Side-chain edits to a minibinder against a BclA C-terminal domain-containing protein

The target is a BclA C-terminal domain-containing protein from Bacillota, possibly just one domain of it. Its binding site spans several strands and neighbouring loops.

Target sequence: MGTGIADPTGNITLSDPARIALEPGIYAISYQVSALLAASGFMQVSPYYNGSPHLEYGIYFMTGSGRTSAAGSVSFLIEVPARTVFTLTFNSPVRATEGTLTMVIFKLR

Starting binder, 84 residues: NNYSSEFGFDFGEGEGERFEIDVSRPSPEEVISLAQRHIDQIRNHPGDYLFSSSESEEDIRDLEEIIKNPEDADFIAYSARQRQ

Predicted starting complex, target first:
Amino acid sequence: MGTGIADPTGNITLSDPARIALEPGIYAISYQVSALLAASGFMQVSPYYNGSPHLEYGIYFMTGSGRTSAAGSVSFLIEVPARTVFTLTFNSPVRATEGTLTMVIFKLR
Amino acid sequence: NNYSSEFGFDFGEGEGERFEIDVSRPSPEEVISLAQRHIDQIRNHPGDYLFSSSESEEDIRDLEEIIKNPEDADFIAYSARQRQ
């Protein structure tokens, strides 16, 4: 497995499995999430960066009855005026299985 | 009964400690496709982004440079999957 990190300048680093450090700059971010929810409920995914949650770039997926799949994807740009840690949080009132996340972050400048 | 985690993903009770983290390198074609998607979104939804129209032109220009030289882009590609 090669690295998916191709940042020769160190502007994007993975400090642990859930936290991505971003140096100041402009970033283009794409992510997608899927999961199976055990019951009627919702999947809420929320980015947190620059000291606050950013629900405008989140996924909120309400499910119907019974066990159902939830999925969503978002692409957006952010400005990072000072070093920040970017995280995604998952929230649901019911158990989820088969969860996946994929995410790509480009530094534009 | 809310299911959440500081990792960002806790997809199930009792399974929150088990994630396969995969950091893989997207192909040049995948990088180009993702960068183009961002350009398309900027053009189709200009009010959805944080930046002014003049900054949108700069953003598109930078994304076009990524498309020209996908191997030189500063990026991270990250995936996580619940392990059974």
């Amino acid at each position: 497995m090669g690295t998916g990190i191709a940042d020769p300048t160190g502007n994007i680093t993975l400090s642990d499995p859930a936290r991505i450090a971003l140096e100041p700059g402009i970033y283009a971010i794409s992510y997608q999430v899927s999961a199976l929810l055990a019951a009627s409920g919702f999947m809420q995914v929320s980015p947190y960066y620059n000291g606050s949650p950013h629900l405008e770039y989140g996924i909120y997926f309400m499910t119907g009855s019974g066990r159902t799949s939830a999925a969503g994807s978002v692409s957006f740009l952010i400005e990072v005026p000072a070093r920040t840690v970017f995280t995604l949080t998952f929230n649901s009132p019911v158990r989820a299985t088969e969860g996946t996340l994929t995410m790509v972050i480009f530094k534009l400048r | 009964n809310n299911y959440s985690s500081e990792f960002g993903f806790d997809f199930g009770e009792g399974e929150g400690e088990r994630f396969e983290i995969d950091v893989s390198r997207p192909s040049p074609e995948e990088v180009i496709s993702l960068a183009q998607r961002h350009i398309d979104q900027i053009r189709n939804h200009p009010g959805d982004y944080l930046f002014s129209s003049s900054e949108s032109e700069e953003d598109i220009r930078d994304l076009e440079e990524i498309i020209k030289n996908p191997e030189d882009a500063d990026f991270i590609a990250y995936s996580a999957r619940q392990r059974q």

Every structure and binding effect described here is computed, not measured.

The binder's third strand pairs with the target's backbone from G99 to K107. Its two helices lie over target L77, F106 and L108, with acidic side chains reaching target R109. Each step modifies the running best and is compared with it.

The L50G variant is predicted to preserve affinity. Binder L50, in a loop, only grazes target Y57 and E79, and glycine makes no lasting contact. The leucine apparently contributes little, and the starting design remains the running best.

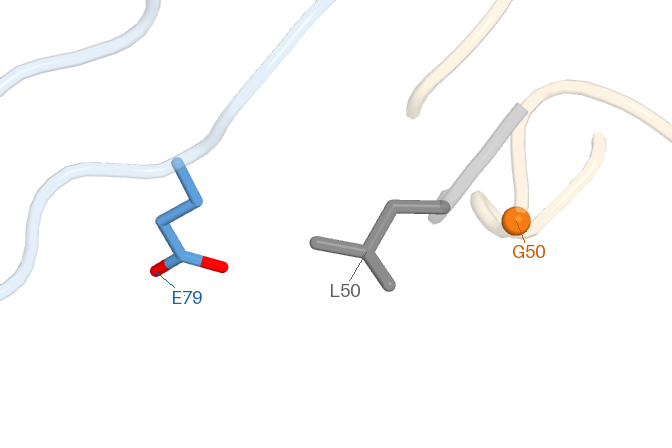
L50G near target E79, with the old side chain gray, the new one orange and target residues blue. Only one of the repeated predictions is pictured each time, with dashes for its possible hydrogen bonds; some don't hold up in repeat predictions, and the text doesn't count them.

Changing the binder by L34Y enhances predicted binding. In the first helix, leucine rests against target V104 and F106. Tyrosine keeps both and reaches S30, while nearby binder H38 gains contact with target F76 and L77. The larger ring probably covers this mostly nonpolar surface more fully. L34Y is carried forward.

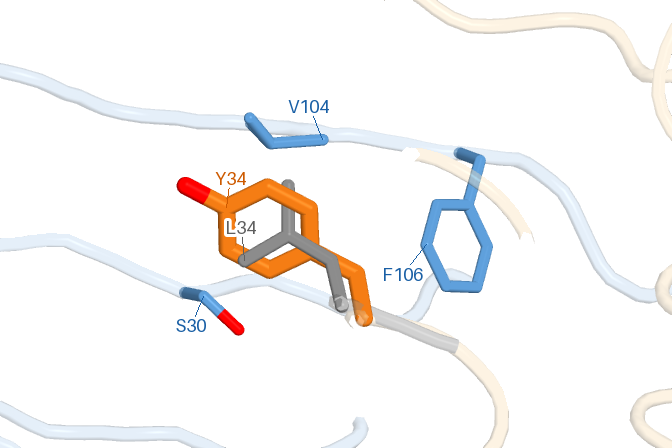
L34Y with target S30, V104 and F106.

For I76V, the computed change in binding is negligible. Both residues, in the third strand, touch target I12 and form a backbone hydrogen bond with I105. Valine is similarly branched and suits strands, which may explain the tie. Isoleucine stays.

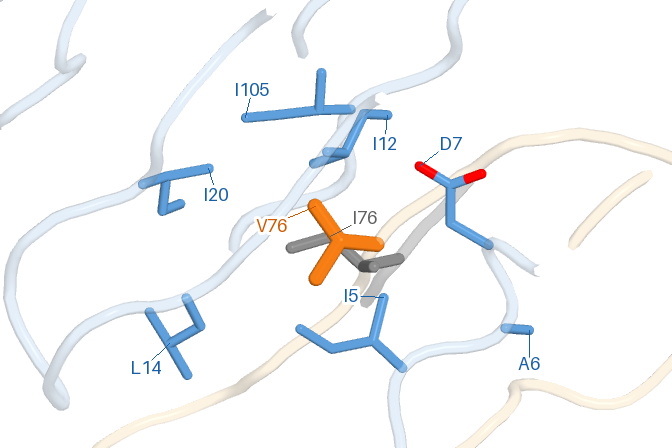
I76V among target I12, L14, I20 and I105.

Swap in D74S and the binder is expected to bind more strongly. The aspartate, in the loop before the third strand, puts a negative charge beside target D7. Neutral serine hydrogen bonds to D7 instead and retains the bonds to T9 and the K107 backbone, though not to N11. Relief of charge repulsion is the likely benefit, and D74S is kept.

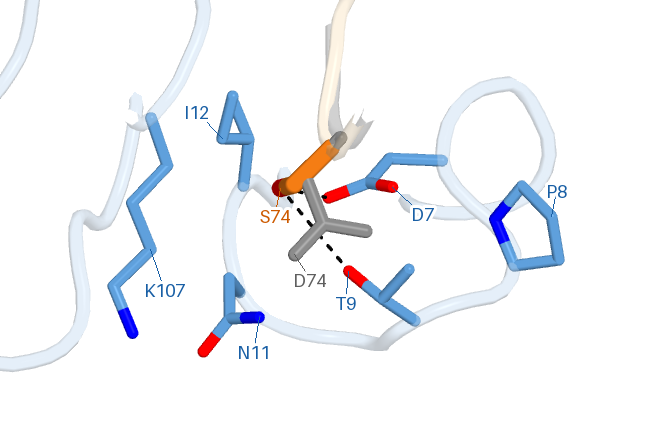
D74S with target D7, T9, N11 and K107.

With F75V, modelled binding is stronger than that of the running best. This third-strand phenylalanine contacts target V104 and F106, whereas valine contacts only F106. The contacts alone do not explain the gain, but valine may fit more easily or favor the strand conformation. F75V is kept.

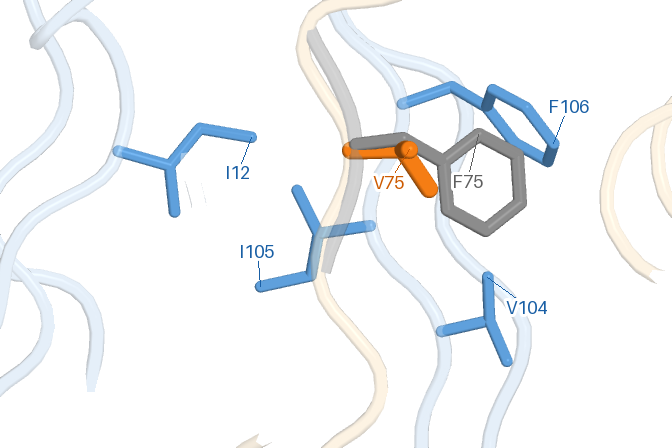
F75V beside target V104, I105 and F106.

Against the running best, R81K is predicted to be equivalent. Either side chain, on the third strand, carries a positive charge and merely brushes target G99 and T100, so little changes locally. Arginine stays.

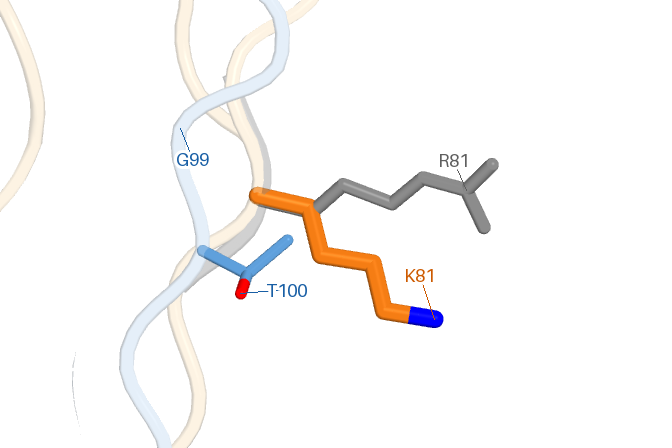
R81K near target G99 and T100.

The R25H + H38F variant is also computed to preserve affinity. At loop position 25, histidine keeps arginine's contact with target P8 and adds a hydrogen bond to the A6 backbone. In the first helix, F38 keeps target A28 and F106 and adds I29, S30 and S75. Extra contacts need not bring a net gain, and neither edit is adopted.

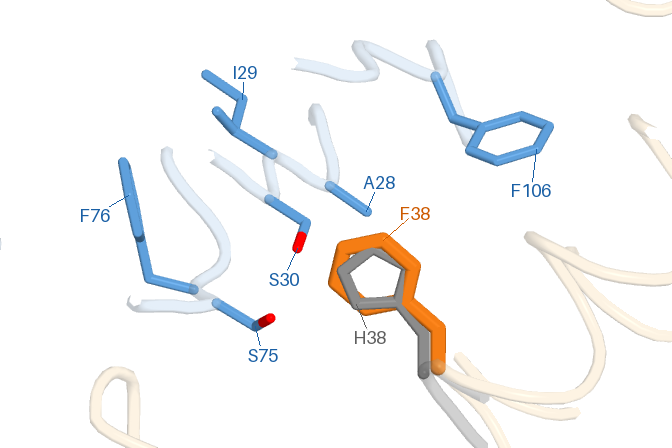
H38F with target A28, I29, S30, S75 and F106.

Changing the binder by I21F + I76F has no net effect on predicted binding. Position 21, in the second strand, meets target P17 either way. F76 retains target I12 and I20 and the backbone bond to I105, but trades packing against A6, D7 and I105 for T13 and L14. This looks like an even exchange, and both isoleucines stay.

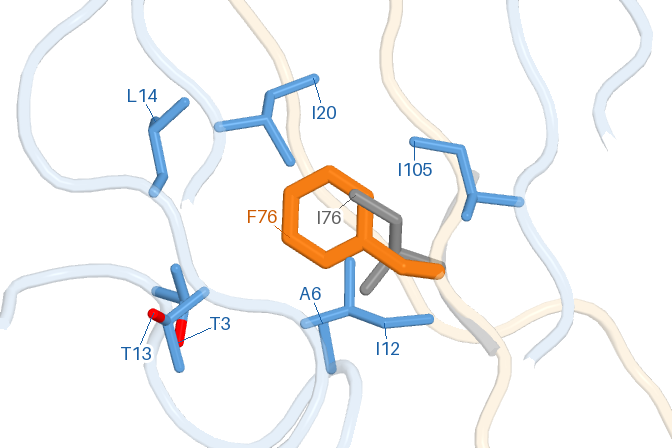
I76F among target I12, T13, L14, I20 and I105.

For V75A + A77L, predicted binding increases. Both sit in the third strand. Alanine at 75 still touches target F106, while leucine at 77 skims M103 and V104, as alanine did, and also T102. Elsewhere, binder Y34 regains contact with target S30. These modest shifts do not reveal which edit helps, and the pair is carried forward.

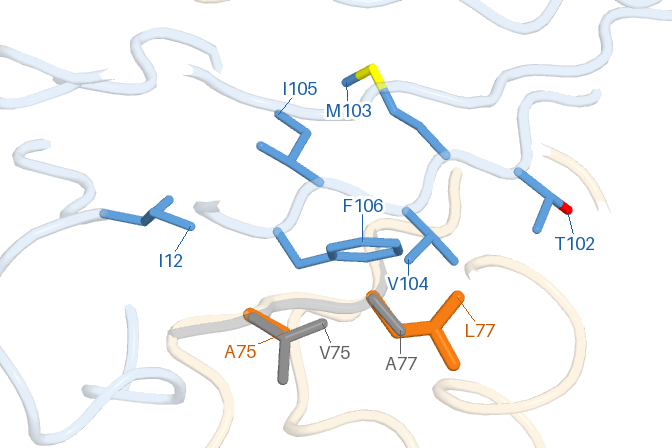
V75A + A77L with target T102, M103, V104 and F106.

Swap in D59A and the design is expected to bind much like the running best. In the second helix, aspartate contacts target L77 and L108 and forms a salt bridge with R109. Alanine keeps only L77. The bridge seems dispensable, perhaps because binder E58 and D62 offer other negative charges nearby. Aspartate stays.

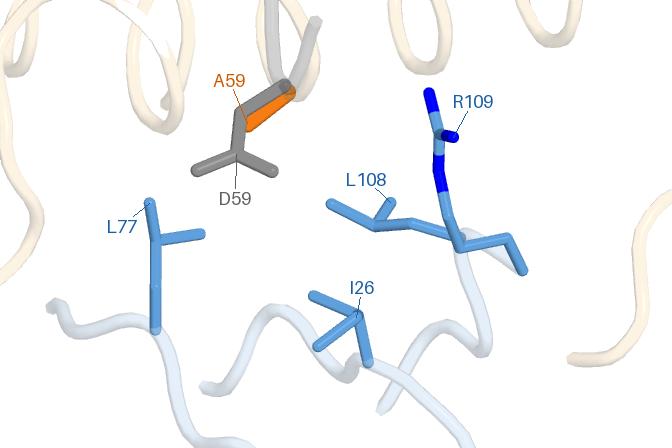
D59A with target L77, L108 and R109.

With N2F + S79R, modelled binding is far weaker than that of the running best. Binder N2, in a loop, lightly touches target N91, S92 and P93, and S79, in the third strand, lightly touches L101 and T102. Neither replacement holds a steady contact, and the binder sits differently on the target. A long, charged arginine might disturb the strand pairing, but the edits' effects cannot be separated. Both are dropped.

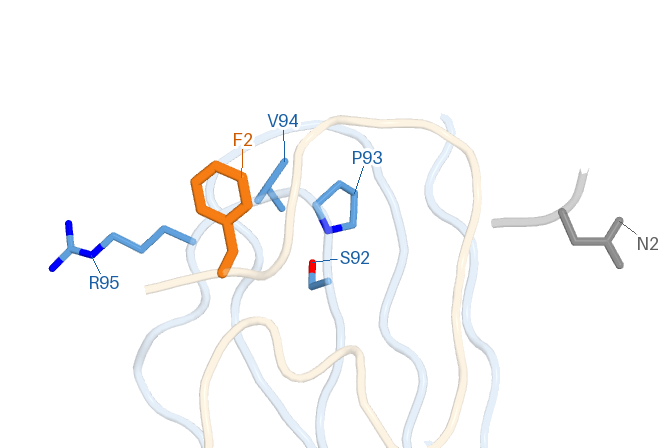
N2F near target S92, P93, V94 and R95, with the old binder laid onto the new pose.

Against the running best, A75H is predicted to bind worse. Histidine touches target F106 as alanine does, but binder L63 and I66 lose their contacts with it. A bulky, more polar ring may crowd this cluster, consistent with the earlier gain on removing phenylalanine here. The edit is dropped.

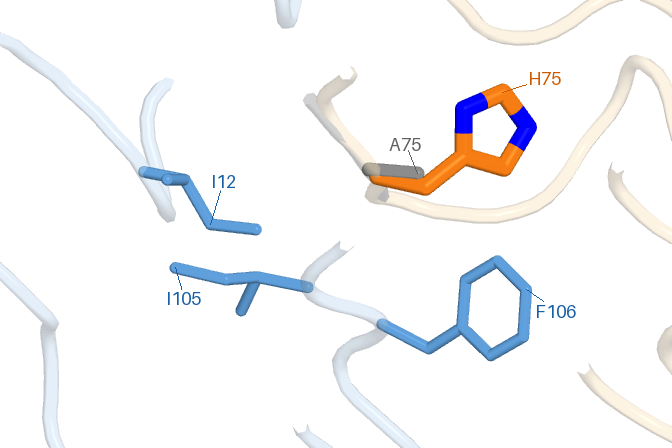
A75H beside target I12, I105 and F106.

The S56L + A75V variant is computed to enhance affinity. In the second helix, serine has no lasting target contact, while leucine just reaches L77. Valine at 75 keeps alanine's contact with target F106. Around them, binder V31, I42 and F51 gain contacts with target F106, L77 and I26, respectively. Better nonpolar packing is plausible, though neither edit can be credited alone. Both are kept.

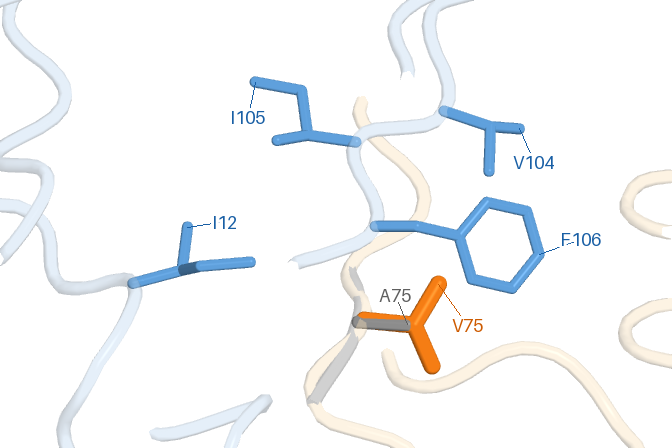
A75V with target I12, V104, I105 and F106.

Changing the binder by Y3E + Y78L leaves predicted binding about level. In the first strand, glutamate loses tyrosine's backbone bond to target S92 and only grazes P93, V94 and R95, where the ring lay. In the third strand, L78 keeps target L101 and M103 but gives up L14, I20 and P17, including a hydrogen bond to the P17 backbone. The contacts do not explain why these losses cost so little. Both tyrosines stay.

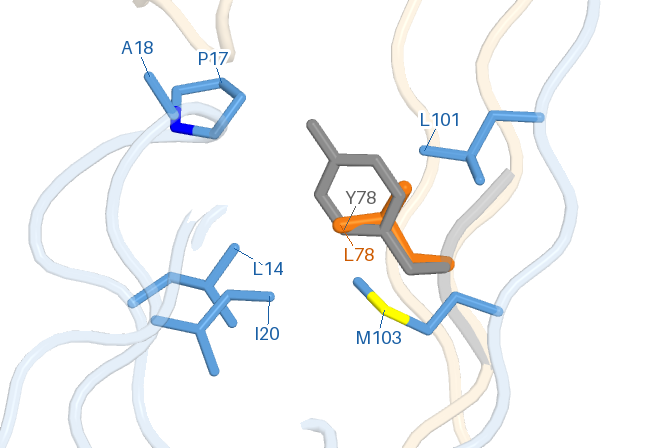
Y78L among target L14, P17, I20, L101 and M103.

For Y3T, the computed change in binding is again negligible. Threonine likewise loses the backbone bond to target S92 and has only glancing contact with S92 through R95. This single edit suggests that the ring at binder position 3 is not essential. The running best is unchanged.

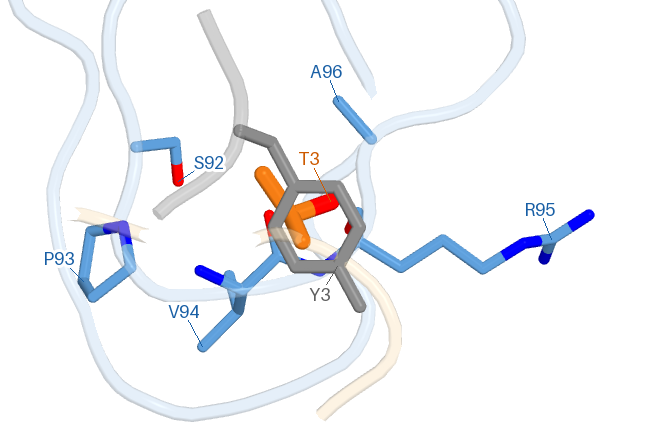
Y3T near target S92, P93, V94 and R95.

Swap in F11V + Y78V and the design is expected to bind on par with the running best. Binder loop position 11 exchanges contact with target A96 for F90. V78 loses tyrosine's wider reach, retaining only packing and a backbone bond with target M103. That bond survives in every variant at 78, so strand pairing may matter more here than side-chain size. Neither edit is adopted.

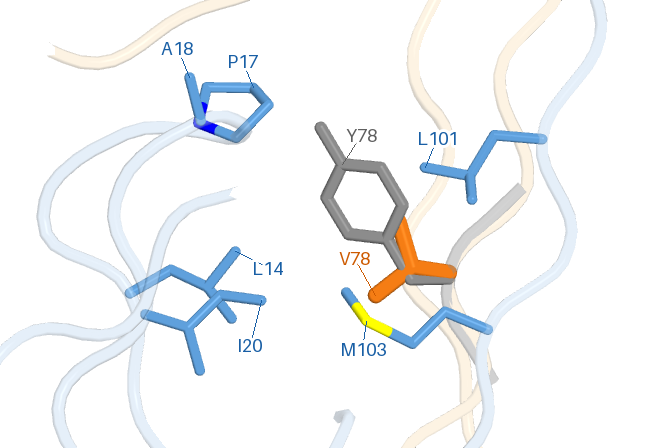
Y78V among target L14, P17, I20, L101 and M103.

The best design of the series carries L34Y + S56L + D74S + F75V + A77L. It is predicted to bind far better than the start, with a confidently modelled interface.

Final binder: NNYSSEFGFDFGEGEGERFEIDVSRPSPEEVISYAQRHIDQIRNHPGDYLFSSSELEEDIRDLEEIIKNPEDASVILYSARQRQ

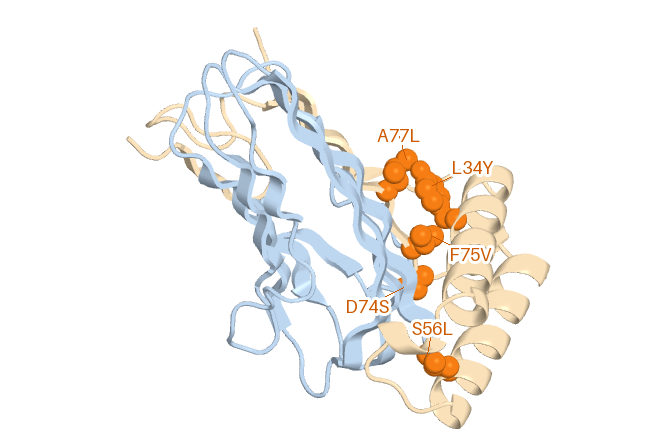
The final complex, with the target pale blue, the binder pale orange and side chains that differ from the start as orange spheres.

For this target, the predictions favor a binder strand that pairs with target G99 to K107 through binder positions 74, 76, 78, 80 and 82, alongside helices that cover the nonpolar surface around target F106 and L77. They prefer tyrosine to leucine at binder position 34, a small neutral hydrogen-bonding residue at 74, and a compact nonpolar one, valine or alanine, at 75. Leucines at 56 and 77 belong to the best design, though each was tested only with a partner edit.

Binder H38, I42, Y49 and F51 extend the packing, and E58, D59 and D62 pair with target R109, although D59 can be replaced without predicted loss. Binder positions 76 and 78 accept hydrophobic side chains of several sizes in the combinations tried. The predictions argue against a negative charge beside target D7, a bulky ring at binder position 75, and the N2F + S79R combination, which changes how the binder sits on the target.